The target is the archaeal DNA-directed RNA polymerase subunit Rpo11.

Target sequence: MKLEFLKDEKNHLEAIMHGEDHSFPNALREKLSAAKGVEFVAVTREHPTAADPKLVLKTKGKDARAVLADAIKELQKDARTFASSMKRHV

Starting nanobody, numbered sequentially: QVQLVESGGGLVQTGDSLRLSCAASGRSISAYVTGWFRQAPGKERELVAAINRDGDFTYYADFAKGRFTISRDNAKNMLYLRMSSLKPEDTAVYYCAASKRKGITTDEDDWDYWGQGTQVTVSS

Computed backbone of the complex, before any changes:
């Protein structure tokens, strides 16, 4: 995944998520919608098959980049936890 | 858990104003992010406006900015949508909705509780 920031302000991010499938942008939106300090989050696409998804994130009282970074770390941890339990399967 | 009931829809003319009401019961409306969605025939539901739990942040879709106002009365447990300068393209079923999420989100799948909807029809 590669992020292209269209807007990168303390409380307002807008970024294109390059090289992602459908599931990661949706999982990220879901994580962010539950996070402290988030006022607004959306994942949009200008074109269903031709455009990479765009994240819009607005925060209050927390740095938007920090909130985004924490959400990504949580998703990575969840993925590693799932992979570990699959490896222990008999 | 929270029950939501919309009212105030109807048939109006282009340029008219209309106020939609949503009565909440079972829980305080201030426990939720709350908002209004609409669905025109053959289209997906889209967020019109929303207000956060604290009531100090509101969101409006681009088509609603300058024409629609969301408000909330915690004492009456009511959510409102005042719509002015109505156009035929505003014709839709309007839904009151509530979310357990902390932030406003435009994806209907993130909203937990829904009213039955109220029809708004704007004639030429």
């Amino acid at each position: 995944m590669k992020l292209e920031f269209l807007k990168d302000e303390k409380n307002h991010l807008e970024a294109i998520m390059h090289g992602e499938d459908h599931s990661f942008p949706n999982a990220l939106r879901e994580k962010l919608s539950a996070a402290k300090g988030v006022e607004f989050v959306a994942v949009t696409r200008e074109h269903p098959t031709a455009a990479d998804p765009k994240l819009v994130l607005k925060t209050k009282g927390k740095d938007a980049r920090a909130v985004l970074a924490d959400a990504i770390k949580e998703l990575q941890k969840d993925a590693r936890t799932f992979a570990s339990s699959m490896k222990r399967h008999v | 858990q929270v029950q939501l009931v919309e009212s105030g829809g109807g048939l109006v003319q282009t340029g008219d104003s209309l106020r939609l009401s949503c009565a909440a019961s079972g829980r305080s409306i201030s426990a939720y992010v709350t908002g209004w969605f609409r669905q025109a025939p053959g289209k997906e539901r889209e967020l019109v406006a929303a207000i956060n739990r604290d009531g100090d942040f509101t969101y409006y879709a681009d088509f609603a900015k300058g024409r629609f106002t969301i408000s909330r009365d915690n004492a009456k447990n009511m959510l409102y949508l005042r719509m002015s300068s109505l156009k035929p393209e505003d014709t839709a079923v309007y839904y009151c909705a509530a979310s357990k999420r902390k932030g406003i989100t435009t994806d209907e799948d993130d909203w937990d509780y829904w009213g039955q909807g109220t029809q708004v029809t704007v004639s030429s």

All structures and binding effects here are computed predictions, not experimental measurements.

Q: How does the starting binder respond to D56M and Y59R in CDR2, with G103L in CDR3?

A: It becomes a far poorer predicted binder. Originally, D56 forms a salt bridge with target K60, Y59 rests against target F40, and G103 makes a backbone hydrogen bond with target S33. Methionine cannot keep the salt bridge and leucine may crowd the loop, but the mutant has no reliable pose to confirm either cause.

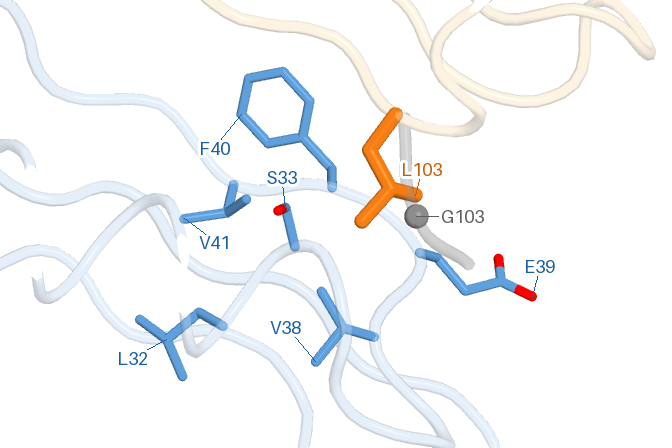
G103L near target S33, V38 and E39, with the old side chain gray, the new one orange and target residues blue. Here and below, any dashes link polar atoms that lie close in one sampled model; some don't hold up in repeat predictions, and the text doesn't count them.

Q: What about F57I in CDR2, with T106D and D110F in CDR3?

A: These are expected to reduce affinity. They alter F57, which touches target E39 and F40, put a charge beside target F40 and A42, and remove D110's salt bridge to target R29. The mutant's placement is uncertain, and the starting design stays.

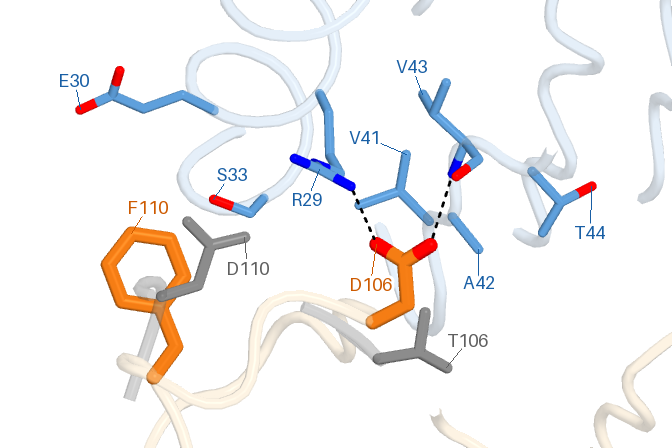
T106D and D110F near target R29, E30 and A42.

Q: What follows from G103P, T105E and T106F, all in CDR3?

A: A predicted gain, making this the best design so far. P103 trades glycine's backbone hydrogen bond for packing against target S33, V38 and E39. Where T105 only grazed the surface, E105 forms a salt bridge with target R29 and a hydrogen bond with target S33. F106 keeps threonine's contacts with target F40 and A42 and reaches T44 too. Binder N52 also gains a hydrogen bond to target E39. Together, these seem to outweigh binder K102's lost contacts with target S33 and A34.

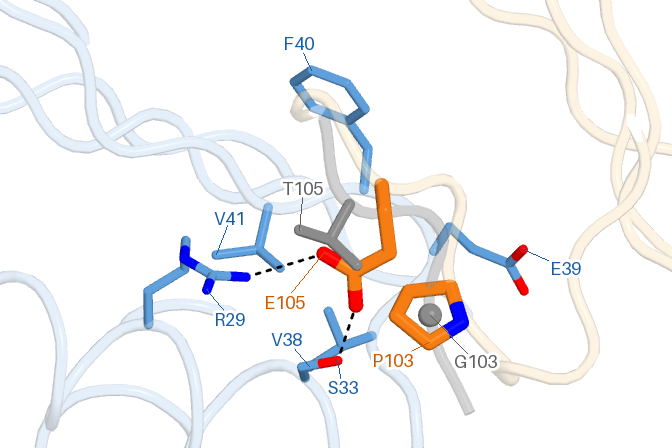
G103P and T105E near target R29, S33, V38 and E39.

Q: With those mutations carried forward, what does I104F do in CDR3?

A: It is predicted to diminish binding sharply. I104 lies against target F40 while its backbone hydrogen-bonds to that of target E39. Phenylalanine is also hydrophobic but yields no dependable pose, suggesting that shape matters here.

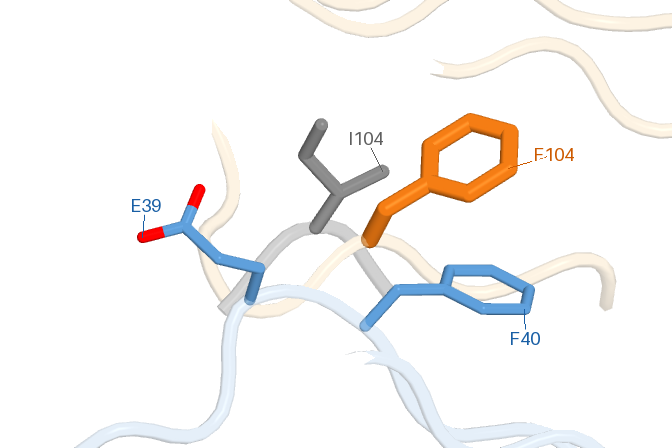
I104F beside target E39 and F40.

Q: How does the binder fare with D56R, Y59D and I104S?

A: The predicted loss is large. R56 turns an attraction to target K60 into a likely repulsion, while the other mutations replace side chains touching target F40 with small polar ones. No clear bound arrangement emerges, and the effects cannot be separated.

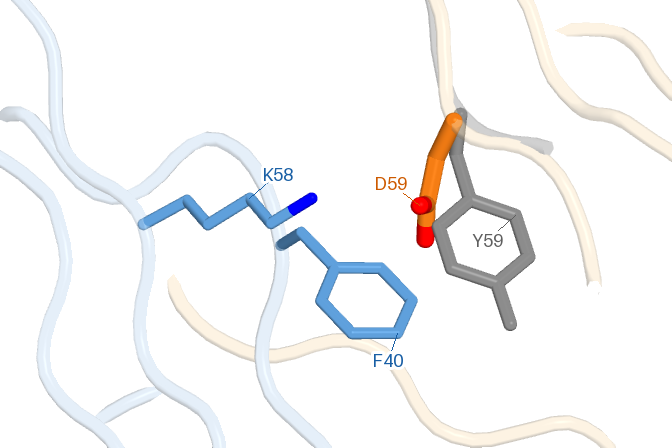
Y59D, overlaid on the earlier pose, near target F40 and K58.

Q: What does adding a hydroxyl through F57Y do?

A: It gives a poorer predicted binder. F57 contacts target E39, F40 and K58, whereas Y57 keeps only E39 and K58. Accommodating the hydroxyl may draw the ring away from target F40.

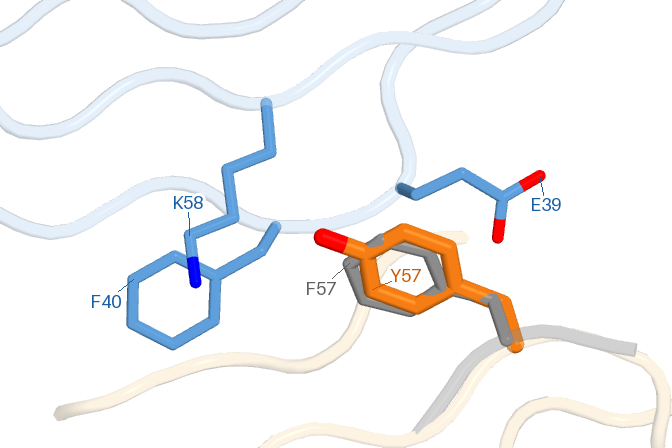
F57Y beside target E39, F40 and K58.

Q: What happens with P103G, F106E and D107Y in CDR3?

A: They are expected to reduce affinity greatly, and the pose becomes uncertain. Glycine lacks the ring that meets target S33, V38 and E39, and glutamate brings charge to the largely nonpolar patch of target F40, A42 and T44. D107 has no stable partner in the best design so far, so contacts say little about its replacement.

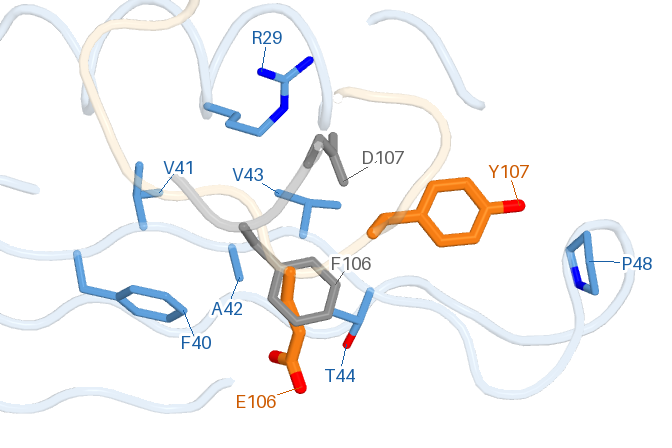
F106E and D107Y near target R29, F40, A42 and T44.

Q: And D54T and Y59F in CDR2, with R101G in CDR3?

A: This mutant is a much poorer predicted binder, with no trustworthy pose. It gives up the side chains behind the salt bridges from D54 to target K60 and from R101 to target E30. That plausibly matters more than losing Y59's hydroxyl near target F40, though none is tested alone.

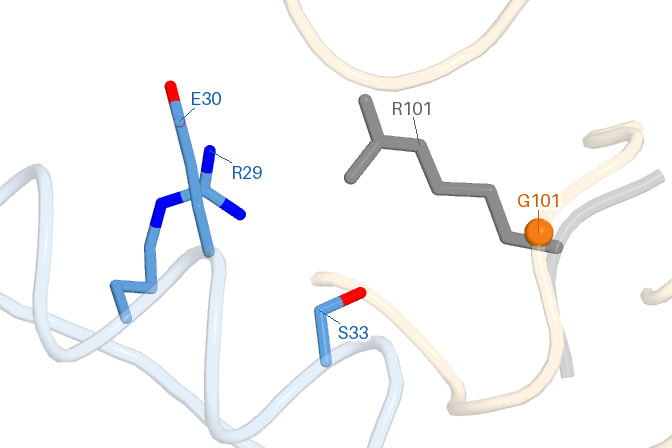
R101G near target R29, E30 and S33.

Q: What comes of combining N52I, Y59R and I104L?

A: A large predicted loss, without a settled pose. In CDR2, isoleucine cannot reproduce N52's hydrogen bond to target E39, and arginine replaces a ring lying on target F40. Leucine changes the branching at 104, which may also disturb the fit against target F40.

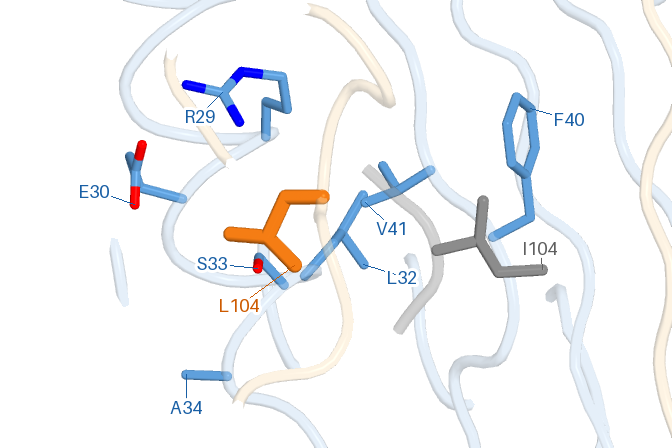
I104L, overlaid on the earlier pose, near target S33, F40 and V41.

Q: What does the CDR3 charge reversal K102E do alone?

A: It is predicted to diminish binding greatly. Contacts do not explain this, since K102 has no persistent partner in the best design so far and the mutant cannot be placed reliably. An effect on loop shape is one possibility.

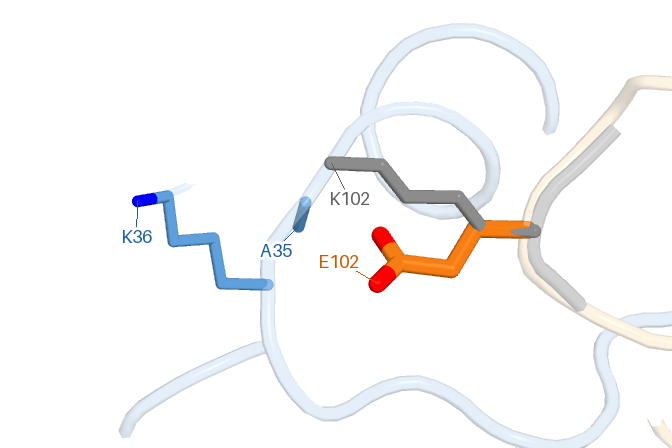
K102E near target A35 and K36.

Q: How do R101K, F106L and D110F compare with the best design so far?

A: They are expected to reduce affinity. R101 pairs with target E30 and hydrogen-bonds to target S33, but K101 merely brushes S33 despite keeping the charge. L106 touches target F40 and A42 but no longer T44. F110 leans on target R29 in place of a salt bridge. Each mutation thus gives up an interaction.

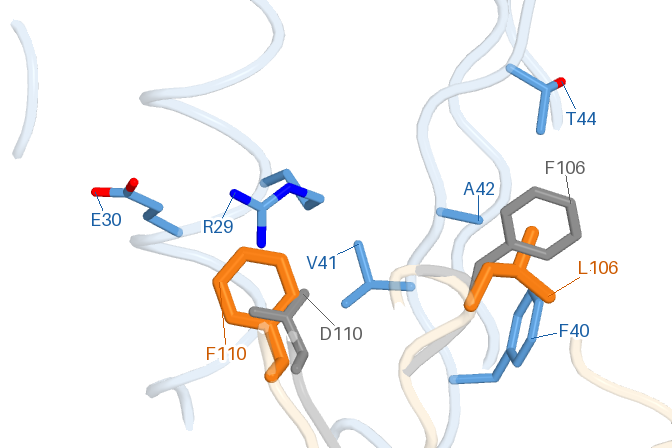
F106L and D110F near target R29, F40, A42 and T44.

Q: What is the effect of Y59E, P103T and F106M?

A: They are predicted to boost binding, and all are carried forward. E59 still touches target F40 and adds a salt bridge to target K58. T103 preserves proline's packing and adds a hydrogen bond to target S33. M106 covers target A42 and T44, though the contact with F40 drops away. The new polar interactions plausibly account for the gain, but no mutation is isolated.

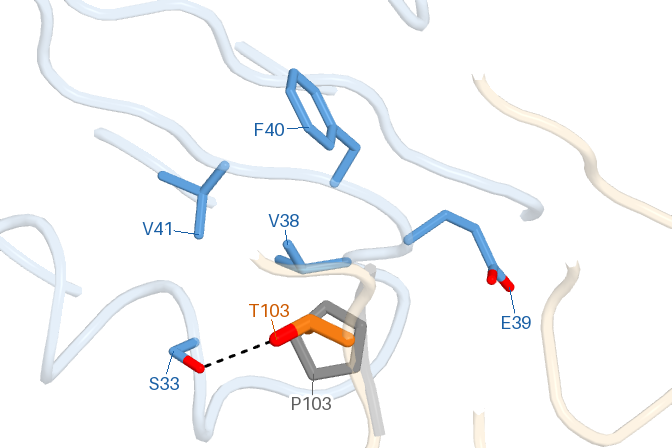
P103T beside target S33, V38 and E39.

Q: What if D54S accompanies the reversions T103G and E105T?

A: The result is a far poorer predicted binder. S54 loses the salt bridge to target K60, and T105 loses the one to target R29. Both G103 and T105 only skim target S33, where their predecessors made hydrogen bonds. Binder D107 now pairs with target R29, and I104 gains a backbone hydrogen bond to target V41, but these apparently cannot compensate.

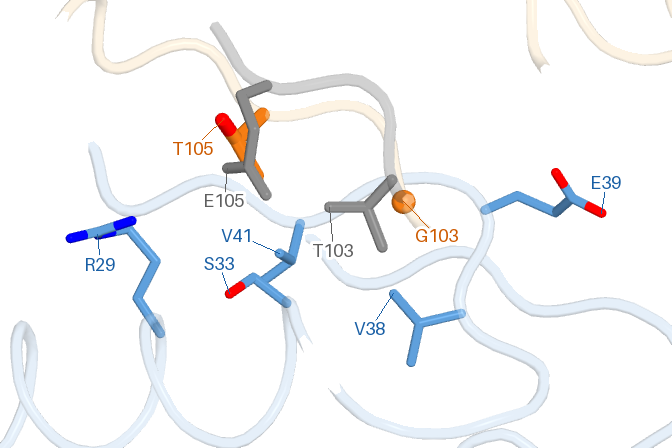
T103G and E105T near target R29, S33 and V41.

Q: How does I104F behave now that T103 and M106 are nearby?

A: Again there is a large predicted loss, and no convincing pose. The ring may be too bulky to sit against target F40 while preserving I104's backbone bond to target E39.

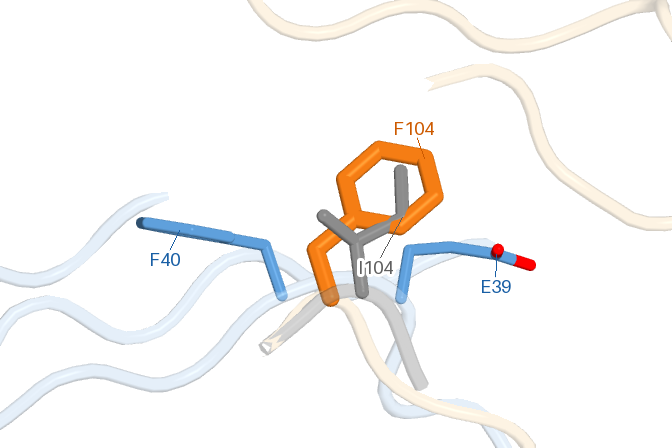
I104F, overlaid on the earlier pose, beside target E39 and F40.

Q: What do D56I, F57I and D110Y do together?

A: They are expected to reduce affinity steeply. The acids paired with target K60 and R29 disappear, along with the ring spanning target E39, F40 and K58. Uncharged replacements cannot restore those salt bridges, and where they would sit is unresolved.

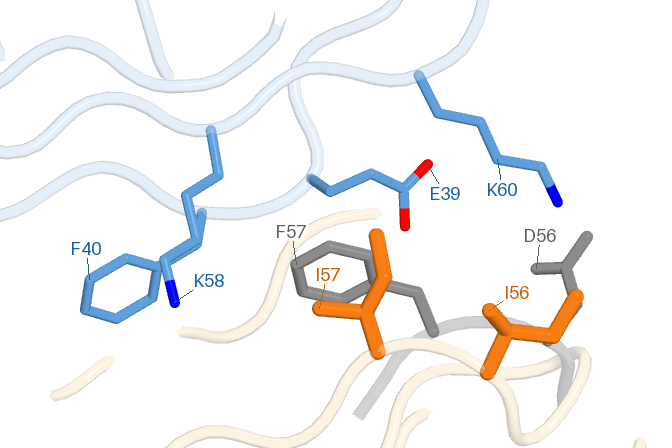
F57I and D56I near target E39, F40, K58 and K60.

Q: What does the CDR3 charge reversal E105R do alone?

A: It is expected to enhance affinity, and it is kept. E105 paired with target R29. R105 pairs with neighbouring target E30 instead, retains the hydrogen bond to target S33, and lies against R29 despite their like charges. Binder I104 gains a backbone bond to target V41, while binder R101 loses both its bond to target S33 and its unfavorable closeness to R29. Because this helix offers both charges, a long side chain of either sign can apparently find a partner.

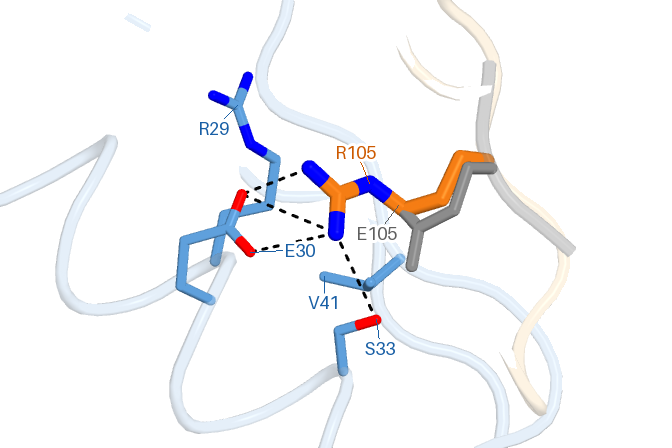
E105R near target R29, E30, S33 and V41.

The best design overall carries Y59E, G103T, T105R and T106M, and is a far better predicted binder than the start, with a confidently modelled interface.

Final sequence: QVQLVESGGGLVQTGDSLRLSCAASGRSISAYVTGWFRQAPGKERELVAAINRDGDFTEYADFAKGRFTISRDNAKNMLYLRMSSLKPEDTAVYYCAASKRKTIRMDEDDWDYWGQGTQVTVSS

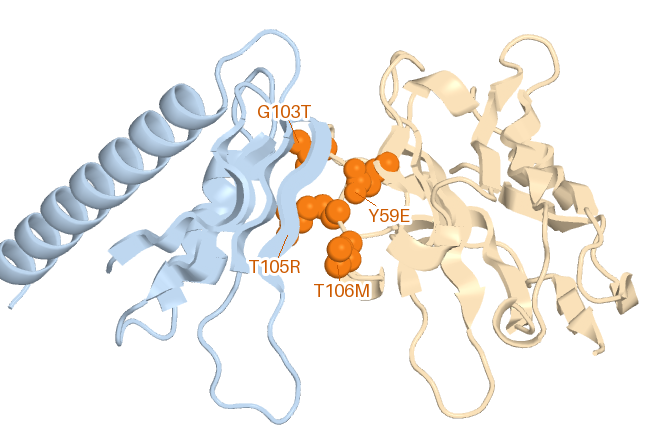
The final complex, with the target pale blue, the binder pale orange and side chains that differ from the start as orange spheres.

The predictions favor a binder that surrounds target F40 with well-fitted side chains: phenylalanine at 57, isoleucine at 104 with its backbone bonded to target E39 and V41, and methionine or phenylalanine at 106 reaching target A42 and T44. Along the target helix, they favor threonine at 103 for S33, arginines at 101 and 105 for E30, and aspartate at 110 for R29. In CDR2, they favor N52 for target E39, acids at 54 and 56 for target K60, and glutamate at 59 for target K58.

Single mutations argue against phenylalanine at 104, tyrosine at 57 and glutamate at 102. Combined mutations suggest, less firmly, avoiding acids at 106 and the removal of the salt bridges to target K60 and E30.